# Notebook: an antibody Fv against an SKP1-family POZ-domain protein

## The target and its site

The target was the SKP1 component POZ domain-containing protein from *Carpinus fangiana*, a hornbeam. SKP1 proteins are best known as adaptors in SCF ubiquitin ligases. The sequence used may be one domain of the full protein.

Target sequence: MSTKSSLKKITLKSSDGEVFKVDKAIALESPTIKHMIKEDCVDNVIYIPNVSSKILAKVIKYCKKHVKAQSTNPEERTSDDDLSAWA

The binder was an antibody Fv, with one heavy and one light variable domain. Residues are numbered sequentially along each chain, not by an antibody scheme.

Starting heavy and light chains: VH: QVQLVQSGPEVKKPGASVKVSCKASGYNVTDSVISWVRQAPGQGLEWLGWILFDNGLTNYAQKFQGRVTMTTDTSTSTASMELRSLRSDDTAVYYCARDNGYEEDEGVSTLRYRFDPWGQGTLVTVSS VL: DIQMTQSPVSLSASVGDRVTITCRASQSVSSYLNWYQQKPGRAPKLLIYYASRLHTGGPSRFSGRGSETEFSLTISSLQPEDFATYYCQQGYSNPVTFGQGTKLEIK

Here is the predicted structure of the unmutated complex.
Amino acid sequence: MSTKSSLKKITLKSSDGEVFKVDKAIALESPTIKHMIKEDCVDNVIYIPNVSSKILAKVIKYCKKHVKAQSTNPEERTSDDDLSAWA
Amino acid sequence: QVQLVQSGPEVKKPGASVKVSCKASGYNVTDSVISWVRQAPGQGLEWLGWILFDNGLTNYAQKFQGRVTMTTDTSTSTASMELRSLRSDDTAVYYCARDNGYEEDEGVSTLRYRFDPWGQGTLVTVSS
Amino acid sequence: DIQMTQSPVSLSASVGDRVTITCRASQSVSSYLNWYQQKPGRAPKLLIYYASRLHTGGPSRFSGRGSETEFSLTISSLQPEDFATYYCQQGYSNPVTFGQGTKLEIK
């Protein structure tokens, strides 16, 4: 009897070496990360090339925001500059 | 009781390598992060990097990139740090420490580098 | 790299004194600032984390405060066992960096 979010985290490693462990639902809000999860199902670790921890933190914040927004009306992502385009 | 026990002191010549081990006990090491920190005689503390026990993922301080290799062995609950191409200014006490600083916020956990406990330290002396 | 600067470098005080040690970061570390106590010949020991939270088992005479770039550790009534070197450490970004230490000696 476990909740989906408490059981499944994806480990994201930035190019400068910081680690973020995020609920899978949050990680899946990024199409780029979602694609990496499908292609690389190894120990739930995704290496993010050429993205610093500063930028990755902003991407994750964007994904958190959109997971909450999707609880009422899951639709297209409204682009938030280069962060959304990167995803 | 959570405990980190390190290997004994080492004496090395310049150009050699040293490997320091750190055996963890008293907790489940699977989700554990081990950092390595050194202290030269009479000096402050300098972080070398960390390793995750569960998958061997590492992050090295840029100063040590290329000279340091960290590994884990989950069957023995042991983390190891190897420093290569030793110089006299690598003389220091080398500590392992558990990073107890994961901070959870709404489905995101980040590491915030809170070290507790520390191993007892391993003196590495590099001299001609 | 975030440079951490402690003041004073050393300090002599009497049992019962109130002692304050400061730590300044070269850029903001939010509240991700830890304090360690190190006695001679021993490993460092976590004392304060997240700027102001006393680690489990730490004496209540120790307190921490501050945020962003300015932090302090206060001992409200110095005891003989508080003779040690104290280090601040930022946990905000890599590389992890420590202050240079403050050696506290009992008069």

The site combined target strand residues K9, T11, K13, G17 to D23, V45 and Y47 with helix residues I26, S53, A57, I60, K64 and K68, plus D43 in a loop. It was rich in lysines, with greasy patches at V19, F20, V22, V45 and I60 and a few acids, notably E18 and D23.

In the starting model, heavy CDR-H3 covered much of this surface. Heavy E104, D105 and E106 formed salt bridges with target K9, K64 and K68, while heavy V108 sat against V22, I60 and K64. Heavy CDR-H2 lay over K13, V19 and V45, and light N94 hydrogen-bonded around D16 and E18.

Every structure and every outcome below was computed; nothing here has been tested at the bench.

## Trial 1: heavy G107→P

The starting design was the first baseline. In CDR-H3, heavy G107 used its backbone to hydrogen-bond with target K9 and with the backbone of D23. The substitution put proline there. The predicted outcome for binding was a decline, and the baseline stayed. The variant could not be placed reliably on the target. Proline has no backbone NH to donate and is more rigid than glycine, which probably suited this backbone-bonded position poorly.

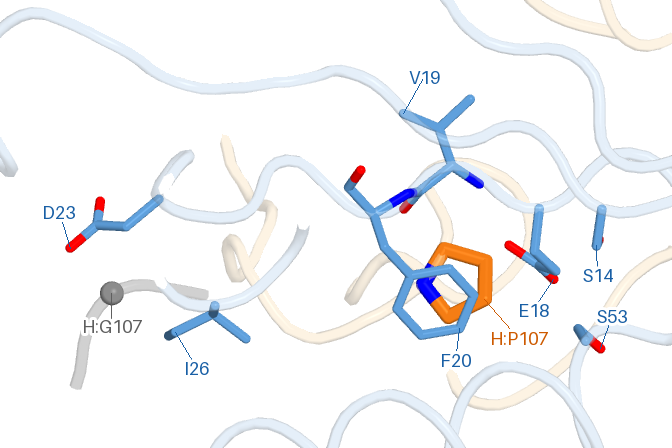
Close-up of heavy G107→P laid onto the earlier design's pose, with target residues including V19, F20 and D23; old side chain gray, new one orange, target blue. These views use one predicted model apiece and draw its polar contacts as dashes; some don't hold up in repeat predictions, and the text doesn't count them.

## Trial 2: heavy E106→Q

Heavy E106, also in CDR-H3, made a salt bridge with target K68. Glutamine is similar in size but uncharged. This substitution was predicted to weaken binding, so the baseline was kept. No dependable arrangement of the variant emerged. The likely reason is the lost negative charge opposite a lysine.

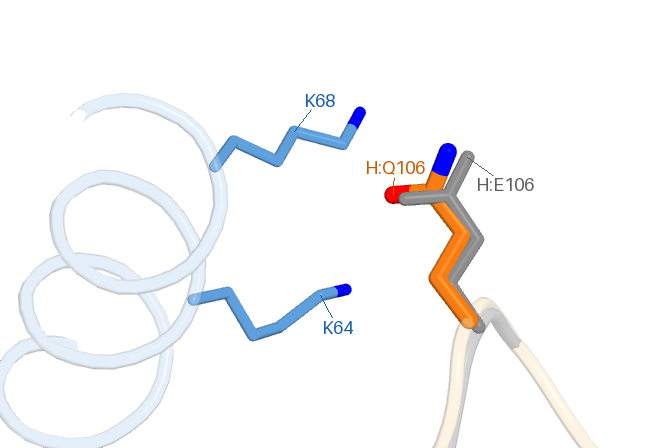
Close-up of heavy E106→Q with target residues K64 and K68.

## Trial 3: heavy D105→N

Next door, heavy D105 formed a salt bridge with target K64. Asparagine kept the approximate size and removed the charge. With this substitution, predicted binding stayed about the same, and the baseline was not replaced. In the model, N105 hydrogen-bonded to K64 through its backbone, while light N94 lost its bond to the backbone of D16. The new backbone bond may have offset the missing charge.

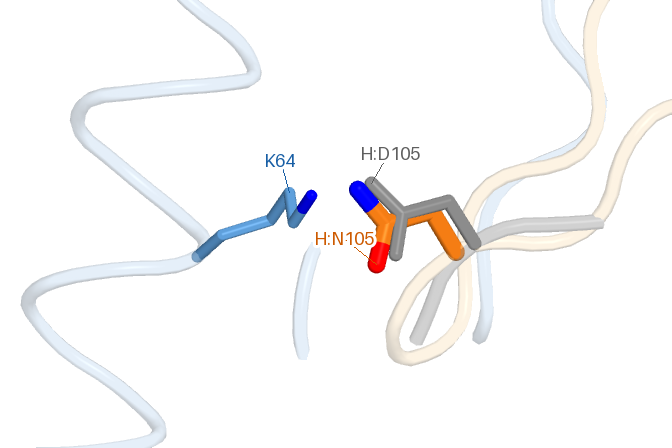
Close-up of heavy D105→N with target residue K64.

## Trial 4: heavy N55→K + heavy G107→I

Heavy N55 in CDR-H2 rested against target V45; heavy G107 made the backbone bonds to K9 and D23 described above. Lysine and isoleucine replaced them together. Against the baseline, the pair was predicted to lose heavily on binding, and it was set aside. Neither new residue had a trustworthy position. A bulky side chain in place of glycine may have been hard to fit, but the pair does not show which substitution did the harm.

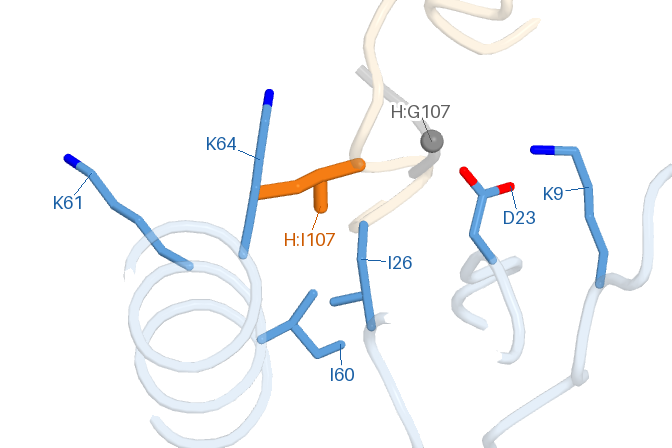
Close-up of heavy G107→I with target residues including K9, D23, I60 and K64.

## Trial 5: heavy L57→G + heavy L111→Y

Heavy L57 in CDR-H2 covered target K13 and V45, whereas heavy L111 in CDR-H3 only grazed V19. The first became glycine and the second tyrosine. Owing to this pair, the modelled complex weakened greatly; the baseline held. The variant had no settled pose. Glycine offers no greasy side chain for V45, a plausible part of the loss, though the tyrosine's share is unknown.

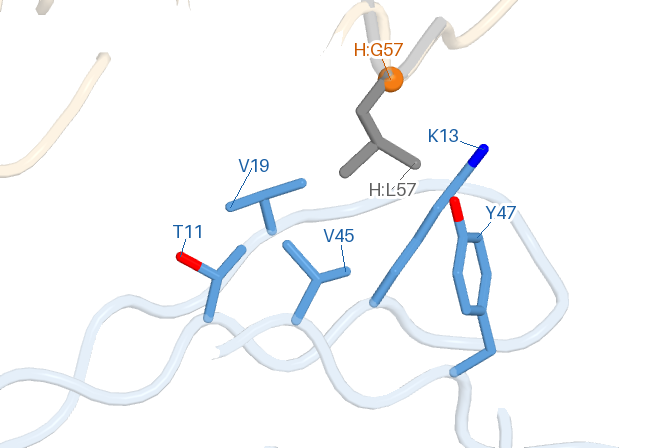
Close-up of heavy L57→G laid onto the earlier design's pose, with target residues including K13, V45 and Y47.

## Trial 6: light Y92→G

Light Y92 in CDR-L3 had no steady contact with the target. Glycine removed its whole side chain. Modelled in complex with the target, the variant was seemingly a stronger binder, and it became the new baseline. G92 came only marginally near target E18, and light N94 again lost its bond to the backbone of D16. The contacts do not explain the gain.

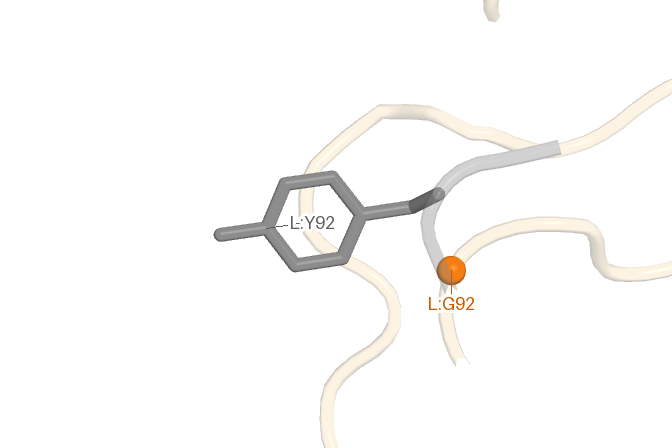
Close-up of light Y92→G; no target residue is close enough to be drawn.

## Trial 7: heavy N59→L + heavy E106→L

In the new baseline, heavy N59 lay against target K13 and its side chain hydrogen-bonded to the backbone of G17. Heavy E106 kept its salt bridge with K68. Both became leucine. The predicted outcome for binding was a steep decline, and the baseline stood. No pose could be trusted. Leucine cannot replace either polar interaction, which probably contributed, but the two effects remain unseparated.

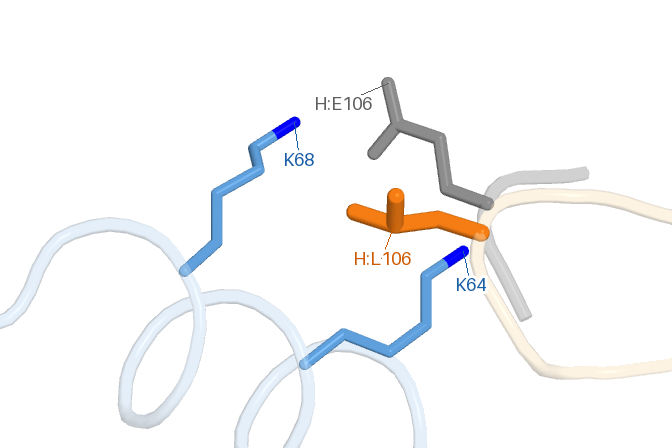
Close-up of heavy E106→L with target residues K64 and K68.

## Trial 8: heavy S109→N

Heavy S109 in CDR-H3 shared a backbone-to-backbone hydrogen bond with target K21. Asparagine brought a larger polar side chain. The substitution was predicted to weaken binding severely, leaving the baseline unchanged. The model gave no firm position for N109. Its extra bulk may have been the problem.

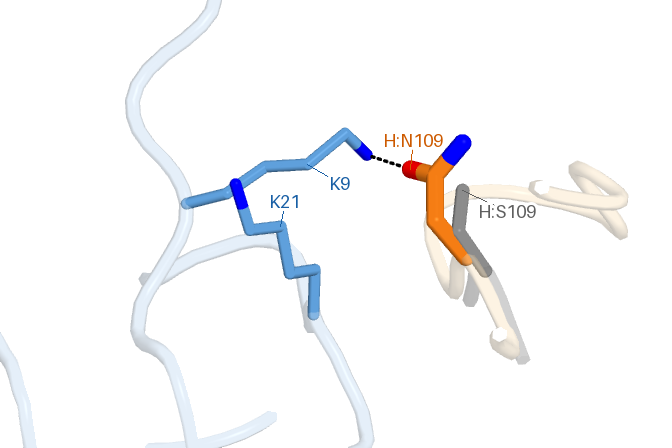
Close-up of heavy S109→N with target residues K9 and K21.

## Trial 9: heavy T110→Y

Heavy T110 sat against target F20. Tyrosine offered a much larger aromatic surface. With it in place, predicted binding weakened by a wide margin, and the baseline was retained. No stable placement was found. Although an aromatic residue might seem suited to F20, tyrosine's size may have been poorly accommodated.

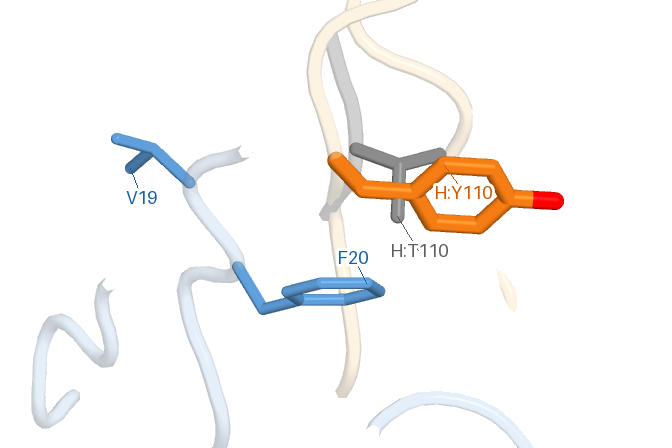
Close-up of heavy T110→Y with target residues V19 and F20.

## Trial 10: heavy Y102→G + light S93→D

Heavy Y102 in CDR-H3 lay against target K21; light S93 in CDR-L3 made only slight contact with E18. They became glycine and aspartate. Against the baseline, the pair likely lost by a large margin, so it was not carried forward. The predicted pose was unreliable. Losing the aromatic ring at 102 and placing an acid near E18 are both plausible causes, not separated here.

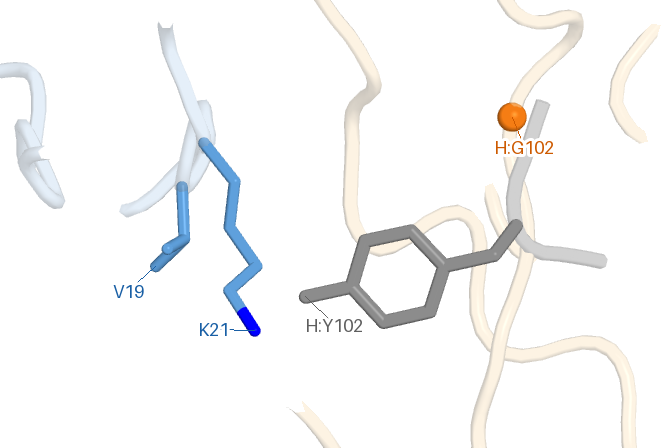
Close-up of heavy Y102→G with target residues V19 and K21.

## Trial 11: heavy Y102→W

The same tyrosine, still against target K21 in the baseline, was replaced by tryptophan. Owing to this substitution, the modelled complex strengthened, and the variant became the new baseline. W102 covered both V19 and K21. Heavy D31 gained a salt bridge with K21, heavy L111 settled against V19, and light N94 regained its bond to the backbone of D16. The larger aromatic surface probably helped.

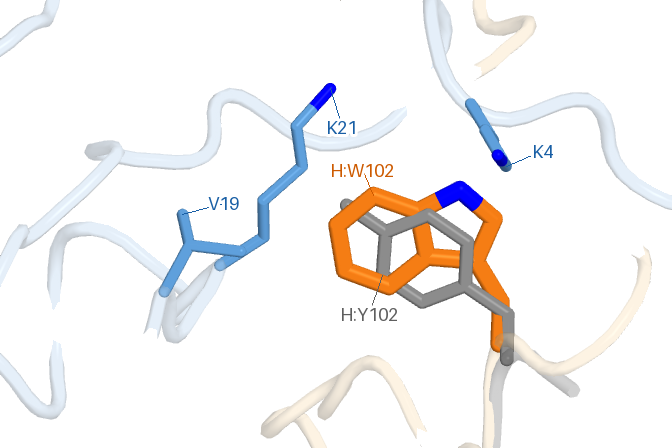
Close-up of heavy Y102→W with target residues K4, V19 and K21.

## Trial 12: heavy G56→R + heavy S109→N

Heavy G56 in CDR-H2 had no steady target contact, and S109 held its backbone bond with K21. Arginine and asparagine were introduced together. Modelled on the target, the variant was seemingly a weaker binder; the baseline remained. R56 still found no steady contact, and N109 kept the K21 bond. Those contacts alone do not explain the decline.

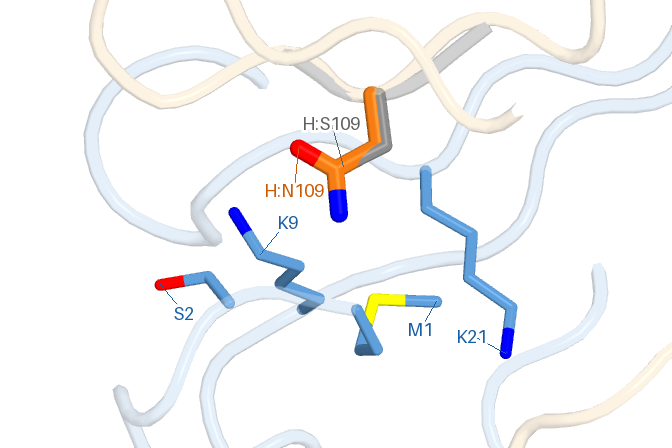
Close-up of heavy S109→N with target residues M1, S2, K9 and K21.

## Trial 13: heavy W102→S + heavy Y113→H

Heavy W102 covered target V19 and K21, while heavy Y113 packed against E18 and hydrogen-bonded to it. Serine and histidine took their places. The pair was predicted to lose badly against the baseline, which stayed. Neither new residue kept a steady contact. The D31 salt bridge with K21 and the contacts of T110 with F20 and L111 with V19 also vanished. Loss of aromatic surface is a likely cause, shared in unknown proportion.

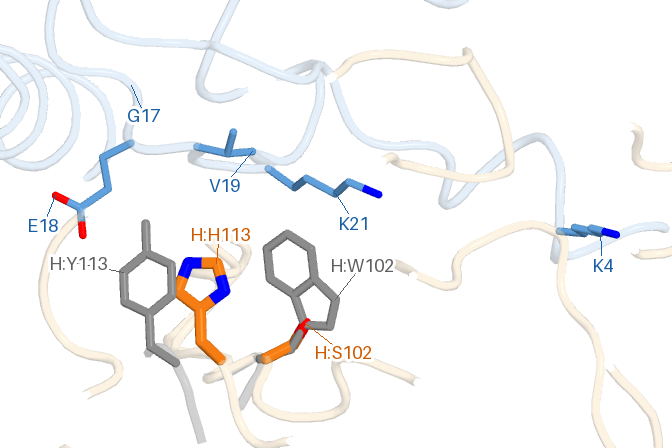
Close-up of heavy W102→S and heavy Y113→H with target residues including E18, V19 and K21.

## Trial 14: heavy S109→N

This time asparagine was tried alone on the tryptophan-bearing baseline, where S109 still shared its backbone bond with target K21. The predicted outcome was a decline, and the baseline was kept. N109 preserved that bond, but heavy E104 lost its salt bridge with K9. The larger side chain may have disturbed the surrounding loop.

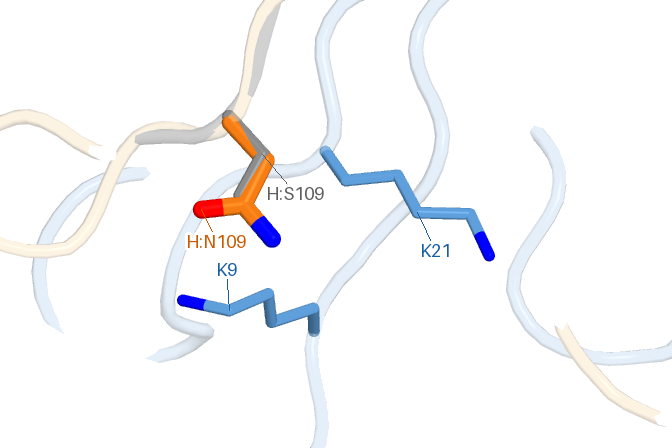
Close-up of heavy S109→N with target residues K9 and K21.

## Trial 15: heavy D99→N + heavy T110→R

Heavy D99 in CDR-H3 had no steady target contact; T110 rested against F20. They became asparagine and arginine. Together they were predicted to strengthen binding, and the pair became the new baseline. R110 still covered F20, and N99 touched nothing steadily. Heavy E106 gained a backbone bond to K64, heavy L111 a backbone-to-backbone bond with V19, and light N94 a bond to E18. Against that, N59 lost its bond to G17, E104 its salt bridge with K9, and V108 its contact with K64. Credit cannot be divided between the two substitutions.

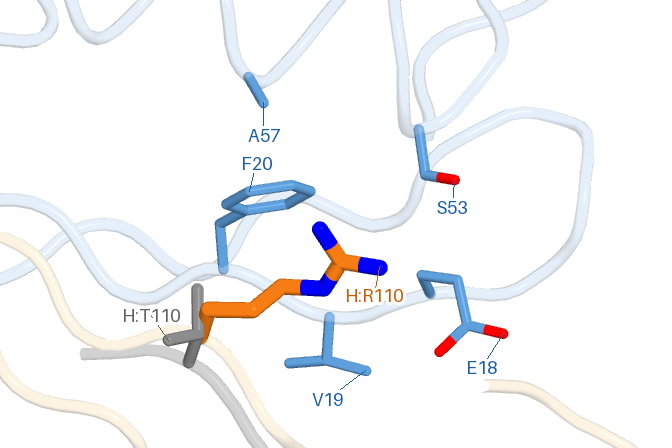
Close-up of heavy T110→R with target residues including E18, V19 and F20.

## Trial 16: heavy R110→Y

Heavy R110, lying against target F20, was exchanged for tyrosine with N99 left in place. If introduced, this substitution was predicted to weaken binding, so the baseline stood. Y110 still covered F20 and V108 regained K64, but E106 lost its backbone bond to K64. Contact with F20 was therefore not enough; the lost positive charge may matter.

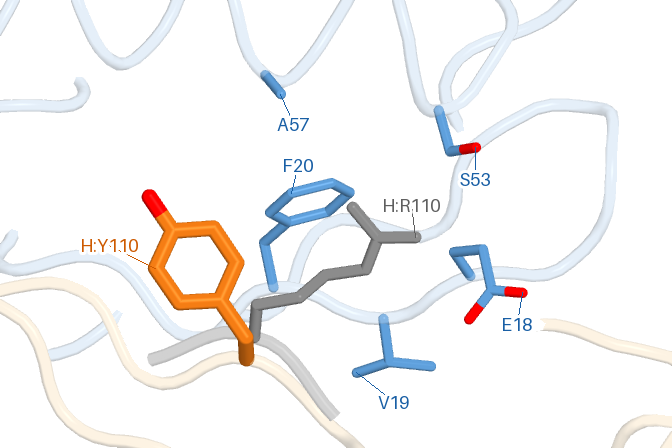
Close-up of heavy R110→Y with target residues including E18, V19 and F20.

## The final design

The best design was the one from Trial 15, carrying light Y92→G, heavy Y102→W, heavy D99→N and heavy T110→R. It was predicted to bind far better than the start, with a confidently modelled interface.

Final heavy and light chains: VH: QVQLVQSGPEVKKPGASVKVSCKASGYNVTDSVISWVRQAPGQGLEWLGWILFDNGLTNYAQKFQGRVTMTTDTSTSTASMELRSLRSDDTAVYYCARNNGWEEDEGVSRLRYRFDPWGQGTLVTVSS VL: DIQMTQSPVSLSASVGDRVTITCRASQSVSSYLNWYQQKPGRAPKLLIYYASRLHTGGPSRFSGRGSETEFSLTISSLQPEDFATYYCQQGGSNPVTFGQGTKLEIK

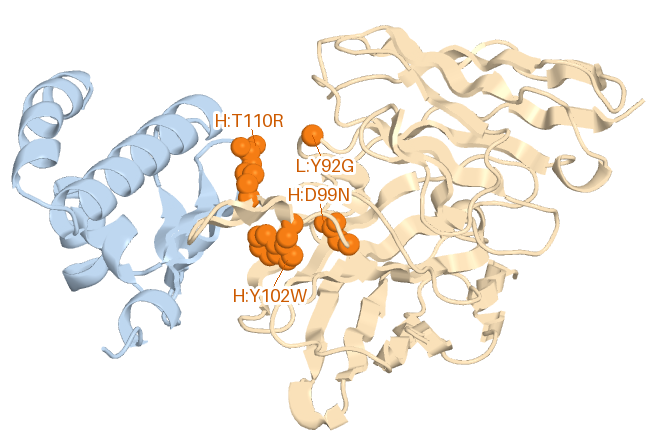
The whole final complex, target pale blue and binder pale orange, with side chains that differ from the start as orange spheres.

## What this target wants from a binder

The predictions favor a heavy-chain-led interface that answers the target's lysines with acids. Heavy E106 should stay acidic opposite K68: neutral glutamine was unfavorable alone, and leucine fared badly in a pair. Heavy D105 was more forgiving, since asparagine roughly held its own.

At heavy 102, a large aromatic is favored over V19 and K21, with tryptophan ahead of tyrosine; glycine and serine did badly, though only in pairs. Heavy S109 should stay small, because asparagine lost ground even when the K21 backbone bond survived. Heavy G107 is best left as glycine: proline was unfavorable alone, and isoleucine failed in a pair.

At heavy 110, arginine is favored over tyrosine beside F20; its advantage over threonine is uncertain because D99→N came with it. A greasy residue at heavy L57 suits V45, and heavy Y113 suits E18, but both lessons rest on paired substitutions. On the light chain, glycine at 92 is favored, for reasons the contacts leave open, while N94 supplies polar contacts around E18. An added acid at light 93, near E18, is best treated with caution.